# A minibinder against a helical face of an RPW8 domain

The binder covers a largely helical surface of an RPW8 domain-containing protein from Handroanthus impetiginosus. Leucine, isoleucine and phenylalanine side chains form a nonpolar strip there, with charged residues along its borders and a lysine-rich region at one end.

Target sequence: MAQGAALGAAFELLFVSVADATKNIAHFNADLNRLESTLCSIRLAVGDIENINKILKGRRHETQSLIDRLLEGEKLIQKCSRVKWNVFKRLYYSKKLRKLEALLLIFFQIDVATFIYRESKKI

Starting binder sequence: QSFAELFRAALKAVKAGDSEEAKRNQRKGQVSLNQMVASTFGPAELRSFLSDDDDDDDDDDDDD

Folding the sequences together gives this model.
């Protein structure tokens, strides 16, 4: 229980932060809208993973990389909210947001593949 | 069919104990996602993200 946020909780933390930031941070609107759309597209699958983990007796360390990226992403959103008029910082954080989206998708598919492989061997 | 729907089908098959259906849908989802990621980000940008060596957290917001 004390080993950090569950996958579902970490995902929702980032999702809510991105949805709010899309409304409040004009400088990154395109990047944030894409990130929000990506989070929407995987939201139900993340819920399925969390549900299956509970049925199969708890959390799996294989999802920790994704959890870490979700938590780092929320920190990134908070930093984006503090960027003002600095064009170089805007470009820097825009790249960071694109990186976050890409890494979330990559780690998401790794977690799904690992989960399927492990459970297929038990059958 | 989107990659997310394919992955959900794979997860449902795992829950049902159908390992062949799960593997089939996972492979399709992976192909679909890889194509989307490659078309969106490009190989050079993806390589940059994966070989990352930046020190991010110290650069925020003392700005001018």
């Amino acid at each position: 229980m004390a080993q950090g946020a569950a996958l579902g909780a970490a995902f929702e933390l980032l999702f809510v932060s991105v949805a709010d930031a899309t409304k409040n941070i004009a400088h990154f609107n395109a990047d944030l809208n894409r990130l929000e759309s990506t989070l929407c597209s995987i939201r139900l699958a993340v819920g399925d993973i969390e549900n299956i983990n509970k049925i199969l007796k708890g959390r799996r360390h294989e999802t920790q990389s994704l959890i870490d990226r979700l938590l780092e992403g929320e920190k990134l959103i908070q930093k984006c909210s503090r960027v003002k008029w600095n064009v170089f910082k805007r470009l820097y954080y825009s790249k960071k947001l694109r990186k976050l989206e890409a890494l979330l998708l990559i780690f998401f598919q790794i977690d799904v593949a690992t989960f399927i492989y492990r459970e297929s061997k038990k059958i | 069919q989107s990659f997310a729907e394919l992955f959900r089908a794979a997860l449902k098959a795992v829950k049902a104990g159908d390992s062949e259906e799960a593997k089939r849908n996972q492979r399709k989802g992976q192909v679909s996602l890889n194509q989307m990621v490659a078309s969106t980000f490009g190989p050079a940008e993806l390589r940059s993200f994966l070989s990352d060596d930046d020190d991010d957290d110290d650069d925020d917001d003392d700005d001018d």

The 64-residue binder has three helices and an aspartate-rich tail. Helix 1 lays Phe3, Phe7 and Leu11 along the strip, helix 2 runs past target Leu105, Gln109 and Ile116, helix 3 sits by target Arg98, and the tail reaches the lysines.

All structures and outcomes here are computed, not measured in experiments. Each round makes one or two swaps in the template, meaning the best binder so far.

## The helical face and its borders

Round 1. Does swapping serine 19 to alanine and lysine 23 to leucine compromise recognition of the target?

Result: No, predicted recognition improves. On helix 2, Ser19 rests against target Ser120, whereas Ala19 also reaches Ile123. Lys23 only grazes target Ile116 and Ser120, while Leu23 packs against Tyr117 and Ser120. Binder Phe3 and Leu11 gain contacts too, although Ala22 loosens against target Ile116. Better nonpolar packing may explain the gain, but neither swap can be credited alone. Both enter the template.

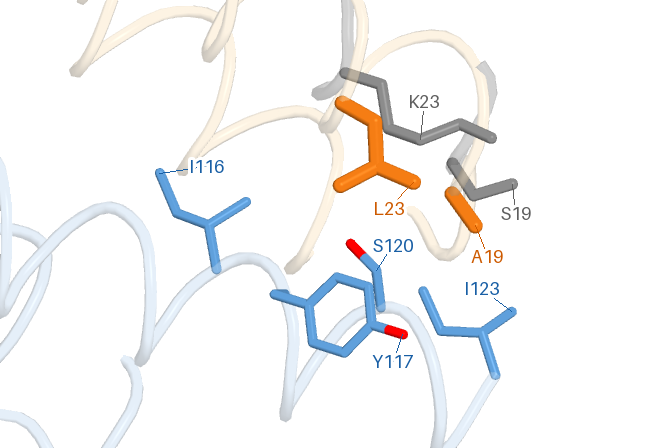
Serine 19 to alanine and lysine 23 to leucine, with old side chains gray, new ones orange, and target Ile116, Tyr117, Ser120 and Ile123 blue. In every panel, a dashed line is a polar contact in that particular model; the text counts only contacts that most of the models share.

Round 2. Is arginine 8 to isoleucine, with aspartate 59 to tryptophan, favourable or unfavourable for binding?

Result: Unfavourable in the prediction. On helix 1, Ile8 keeps arginine's packing against target Leu44 and Ala45 but cannot form its salt bridge to Asp48. In the tail, Trp59 trades a backbone hydrogen bond to target Arg82 for packing against Phe88, Lys89 and Tyr92. The lost salt bridge is a plausible cause, though either swap could be responsible. Neither is kept.

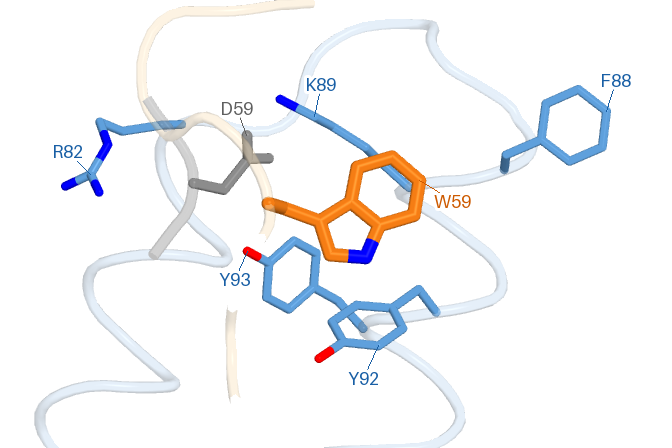
Aspartate 59 to tryptophan, with target Arg82, Phe88, Lys89 and Tyr92.

Round 3. Will phenylalanine 3 to tryptophan and leucine 50 to tyrosine let the binder engage the target more strongly?

Result: No, about as strongly, as modelled. Trp3 covers target Ile42, Leu105 and Phe108, as Phe3 does, and adds Ser41. On helix 3, Tyr50 settles against target Ile106, which Leu50 only brushes. The larger side chains seem to fit without benefit, so the template stands.

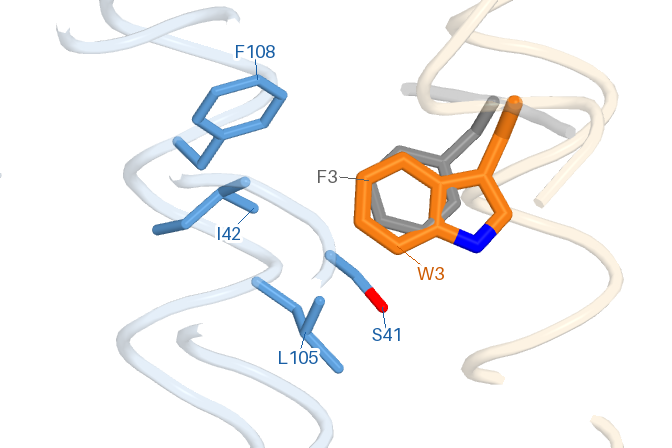
Phenylalanine 3 to tryptophan, among target Ser41, Ile42, Leu105 and Phe108.

## The acidic tail

Round 4. Is the aspartate 60 to glutamine variant worse at binding the target than the template?

Result: No, it is predicted to be equivalent. Asp60 skims target Arg82, and Gln60 skims target Lys89 instead. A charge so loosely engaged probably costs little to remove. The template keeps Asp60.

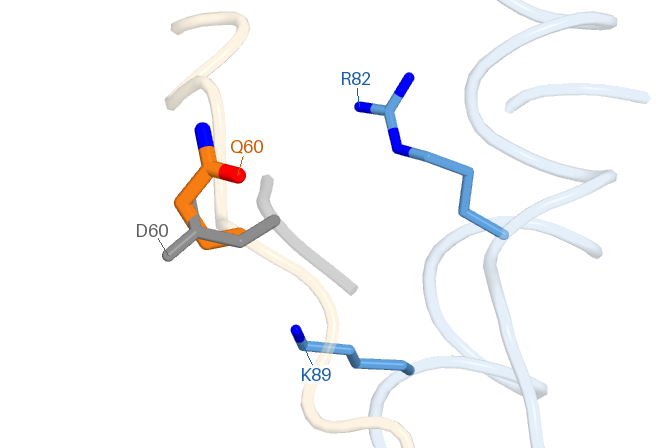
Aspartate 60 to glutamine, with target Arg82 and Lys89.

Round 5. Is the aspartate 55 to glutamate variant worse at binding than the template?

Result: No, they're comparable in the computation. Asp55 hydrogen-bonds to target Tyr92 through both backbone and side chain. The longer Glu55 keeps the charge but gives up those bonds for a light touch on target Lys96, suggesting that they contribute little. The swap is set aside.

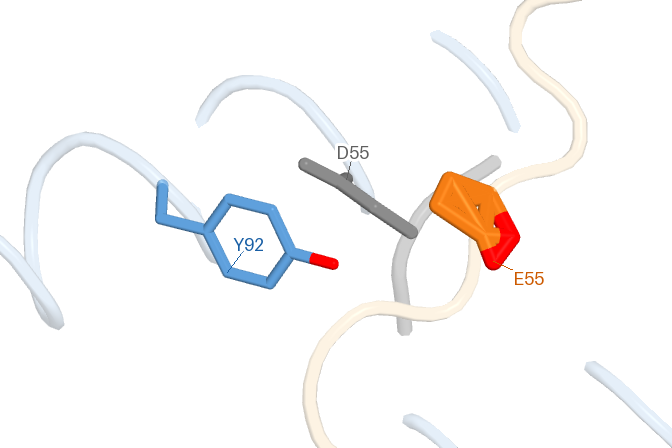
Aspartate 55 to glutamate, shown with target Tyr92.

## Helices 2 and 3, and the tail beyond

Round 6. Does swapping alanine 22 to phenylalanine and glutamate 45 to tryptophan compromise recognition?

Result: Yes, predicted recognition is severely compromised. In the template, Ala22 lightly touches target Ile116 and Ser120, and Glu45 on helix 3 forms a salt bridge with target Arg98. The variant cannot be placed reliably on the target. Crowding by Phe22 and loss of the charge pair are both possible causes, and both swaps are dropped.

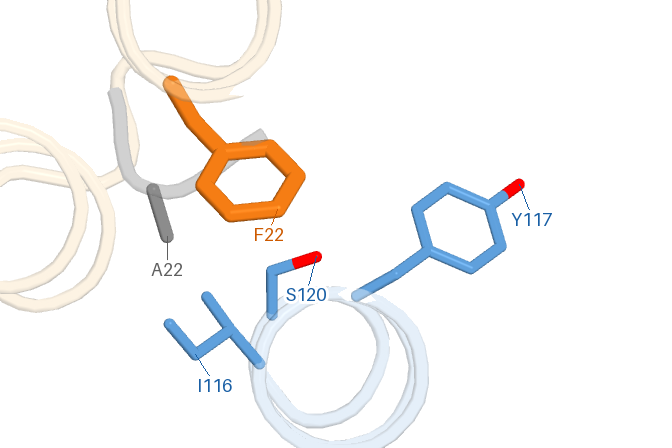
Alanine 22 to phenylalanine, with target Ile116, Tyr117 and Ser120.

Round 7. Is aspartate 57 to asparagine favourable or unfavourable for binding?

Result: Neither; the prediction looks neutral. Asp57 makes only glancing contact with target Tyr92 and Tyr93, and the uncharged Asn57 finds no lasting partner. There is apparently little to lose here, and the template is unchanged.

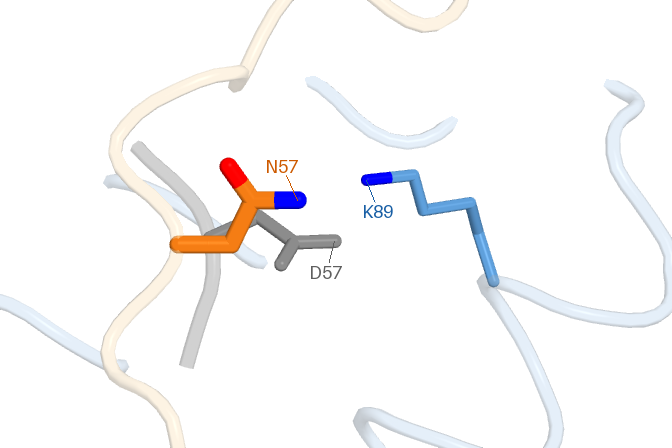
Aspartate 57 to asparagine, shown with target Lys89.

Round 8. Will leucine 23 to glutamine let the binder engage the target more strongly?

Result: No, it is expected to engage about as strongly. Leucine's packing against target Tyr117 and Ser120 fades to a light touch with the polar Gln23. That packing therefore seems dispensable, hinting that the gain in round 1 owes more to Ala19 or to removing the lysine. Leu23 stays.

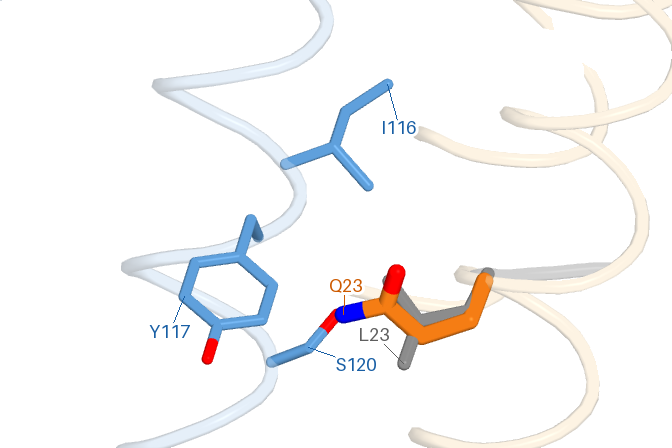
Leucine 23 to glutamine, with target Ile116, Tyr117 and Ser120.

Round 9. Is the variant with aspartate 56 to tryptophan and aspartate 64 to isoleucine worse at binding the target than the template?

Result: No, it is computed to be equivalent. Trp56 lies against target Tyr92, replacing a backbone hydrogen bond to that residue. At the tail's tip, Ile64 loses a faint contact with target Trp85. Nonpolar bulk seems to offer no advantage here, and neither swap is adopted.

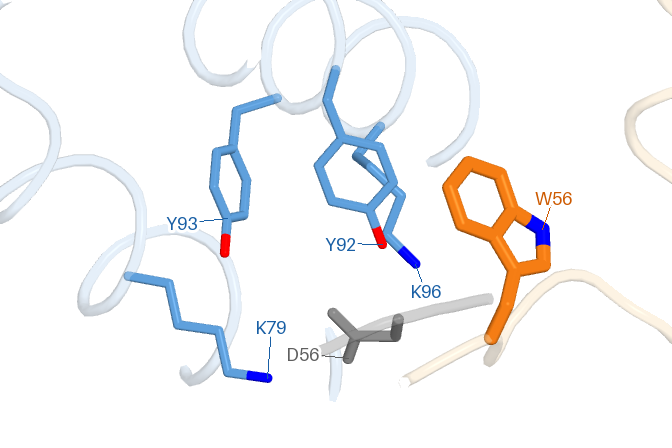
Aspartate 56 to tryptophan, with target Lys79, Tyr92, Tyr93 and Lys96.

## Along helix 2 and its neighbours

Round 10. Is the glutamine 26 to asparagine variant worse at binding than the template?

Result: No, it's predicted to be better. Asn26 keeps glutamine's packing against target Ala113 and Ile116 and adds a hydrogen bond to the Ala113 backbone. Being one carbon shorter probably positions its amide for that bond. Elsewhere, binder Phe7 gains contact with target Ala113, binder Ala10 meets target Ile116, and binder Thr40 makes a backbone hydrogen bond to target Arg98. The latter two also appear in neutral rounds, so they are less likely explanations. Asn26 joins the template.

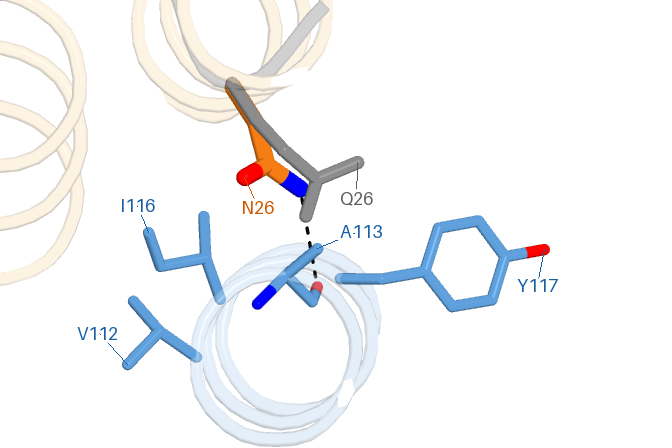
Glutamine 26 to asparagine, with target Val112, Ala113, Ile116 and Tyr117.

Round 11. Does swapping arginine 8 to phenylalanine and asparagine 34 to proline compromise recognition?

Result: Yes, modelled recognition falls sharply. No trustworthy bound arrangement emerges, so the reasons are inferred. Phe8 cannot reproduce the salt bridge to target Asp48. Pro34 removes the amide that hydrogen-bonds to target Gln109 and may distort helix 2, since proline lacks the backbone NH that helices rely on. Both swaps are discarded.

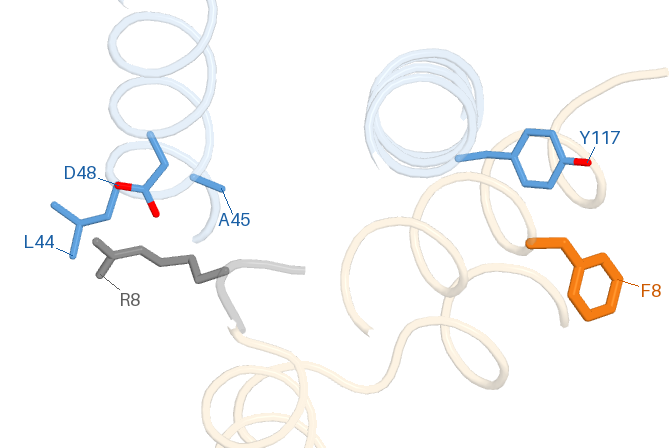
Arginine 8 to phenylalanine, overlaid on the template's pose, with target Leu44, Ala45 and Asp48.

Round 12. Is valine 37 to leucine, with threonine 40 to arginine, favourable or unfavourable for binding?

Result: Neither; it looks neutral as computed. Leu37 retains target Leu105 and also reaches Ile106. Arg40 preserves the backbone hydrogen bond to target Arg98, adding contact with target Arg34 and a salt bridge to Glu101. The added contacts leave the flat outcome unexplained. The template keeps Val37 and Thr40.

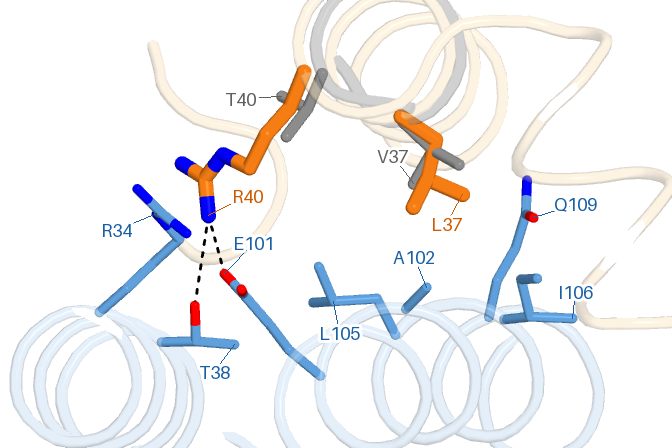
Valine 37 to leucine and threonine 40 to arginine, with target Arg34, Glu101, Leu105 and Ile106.

## The edges of the interface

Round 13. Will glycine 17 to phenylalanine and leucine 46 to tyrosine let the binder engage the target more strongly?

Result: No, far less strongly, by prediction. Gly17, in the loop between helices 1 and 2, grazes target Ile123, while Leu46 on helix 3 brushes target Ala102 and Ile106. The variant's placement is too uncertain to show contacts. The turn may need glycine's backbone freedom, or either ring may lack room. Neither swap is kept.

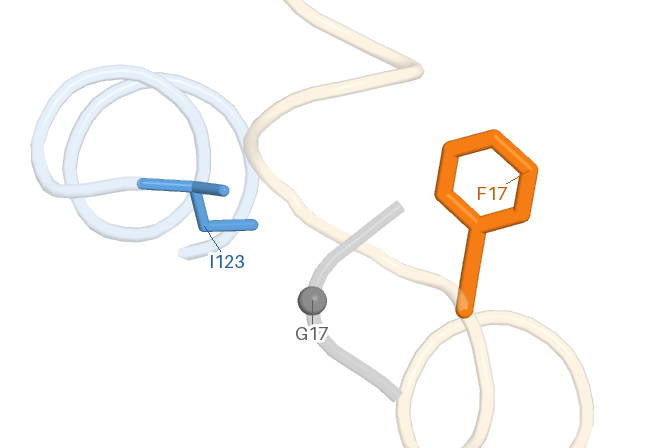
Glycine 17 to phenylalanine, overlaid on the template's pose, with target Ile123.

Round 14. Is the variant with methionine 36 to valine and aspartate 60 to glutamine worse at binding the target than the template?

Result: No, its predicted binding is equivalent. On helix 2, the shorter Val36 loses methionine's contact with target Leu105. In the tail, Gln60 hydrogen-bonds to target Lys89, whereas Asp60 in this template only skims target Lys79. These changes may be minor or may cancel, and the template stands.

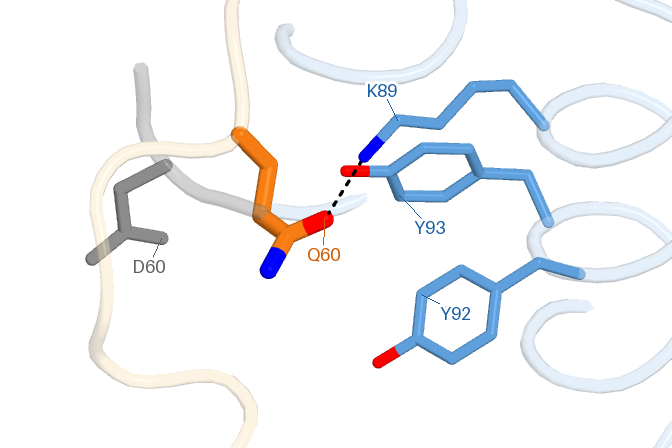
Aspartate 60 to glutamine, with the template overlaid on the variant's pose beside target Lys89, Tyr92 and Tyr93.

## Around target Leu105 and Phe108

Round 15. Is the variant with glutamine 30 to methionine and leucine 33 to isoleucine worse at binding than the template?

Result: No, they're modelled as comparable. On helix 2, Met30 keeps glutamine's contact with target Ala113 but loses Gln109. Ile33 meets target Leu105 and Gln109 just as leucine does, consistent with their similar size and chemistry. Neither is carried forward.

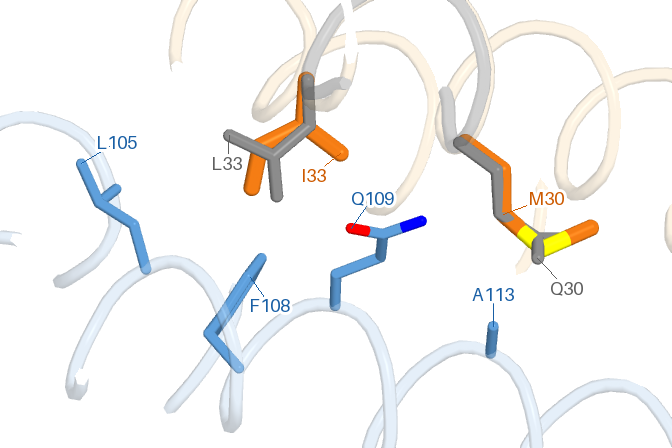
Glutamine 30 to methionine and leucine 33 to isoleucine, with target Leu105, Phe108, Gln109 and Ala113.

Round 16. Does swapping phenylalanine 3 to tryptophan and aspartate 61 to glutamate compromise recognition?

Result: No, predicted recognition is unaffected. Trp3 again adds target Ser41 to phenylalanine's contacts, while binder Leu33 shifts from target Leu105 to Phe108. Asp61 has no stable partner, and Glu61 only just reaches target Arg82. The packing seems to rearrange without improving, so the template is unchanged.

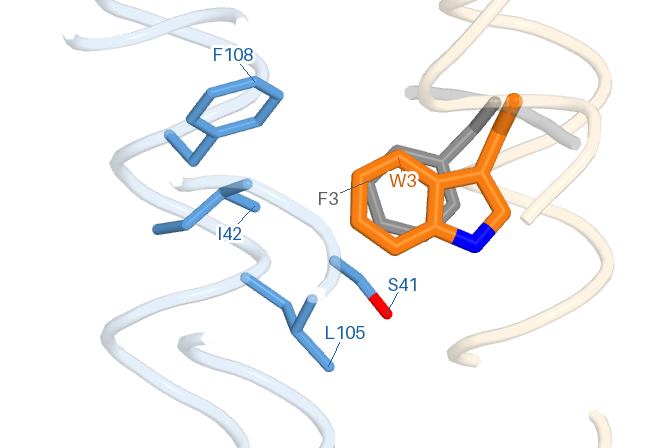
Phenylalanine 3 to tryptophan, beside target Ser41, Ile42, Leu105 and Phe108.

Round 17. Is phenylalanine 3 to tryptophan, with threonine 40 to arginine, favourable or unfavourable for binding?

Result: Neither; the expected effect is neutral. Both positions keep their old contacts, with Trp3 adding target Ser41 and Arg40 a salt bridge to target Glu101. Binder Val14 gains target Ile52, while binder Phe7 loses target Ala113. As in their earlier pairings, these swaps appear merely tolerated, and neither is adopted.

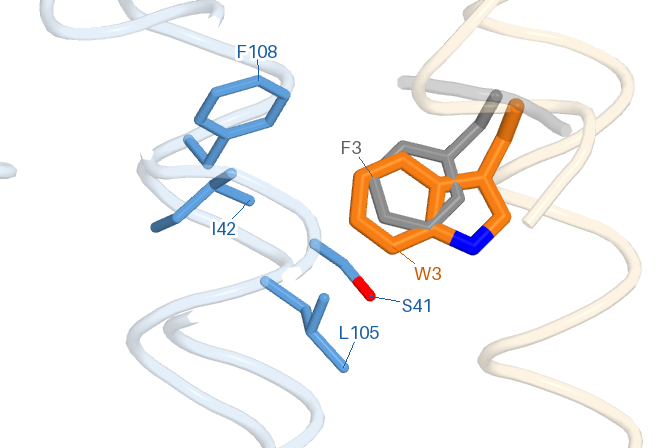
Phenylalanine 3 to tryptophan, shown with target Ser41, Ile42, Leu105 and Phe108.

## The whole interface

The best design comes from round 10 and carries serine 19 to alanine, lysine 23 to leucine and glutamine 26 to asparagine. It is predicted to bind far better than the starting binder, with a confidently modelled interface.

Final binder sequence: QSFAELFRAALKAVKAGDAEEALRNNRKGQVSLNQMVASTFGPAELRSFLSDDDDDDDDDDDDD

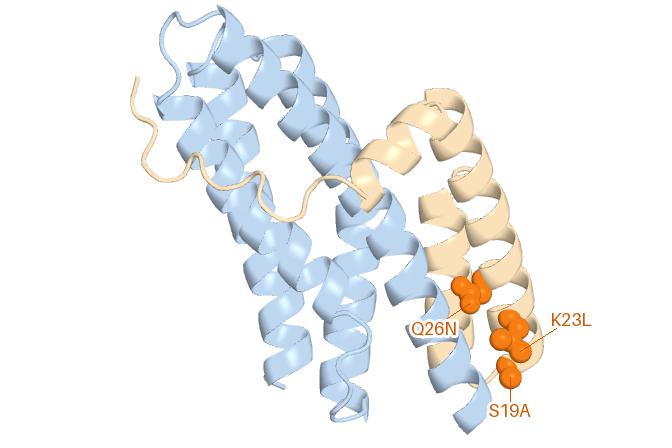
The final complex, with the target pale blue, the binder pale orange, and the swapped side chains Ala19, Leu23 and Asn26 as orange spheres.

The predictions favour a binder that covers the target's nonpolar strip with Phe3, Phe7, Leu11, Leu33 and Val37, and sets Phe41 and Phe49 against target Arg98 and Ala102. Similar side chains are tolerated at positions 3, 33 and 37; the others are implicated by contacts alone. The clearest single preference is asparagine at position 26, a short amide that reaches the backbone of target Ala113. Alanine at 19, paired with uncharged leucine or glutamine at 23, also suits this surface.

The predictions further favour keeping binder Arg8, Asn34 and Glu45 opposite target Asp48, Gln109 and Arg98, and avoiding proline in helix 2 and aromatic rings at binder positions 17, 22 and 46. Each of these cautions rests on paired swaps, so individual blame is uncertain. Swaps confined to the acidic tail leave predicted binding about the same, suggesting that the fit of the helices matters more than any one tail contact.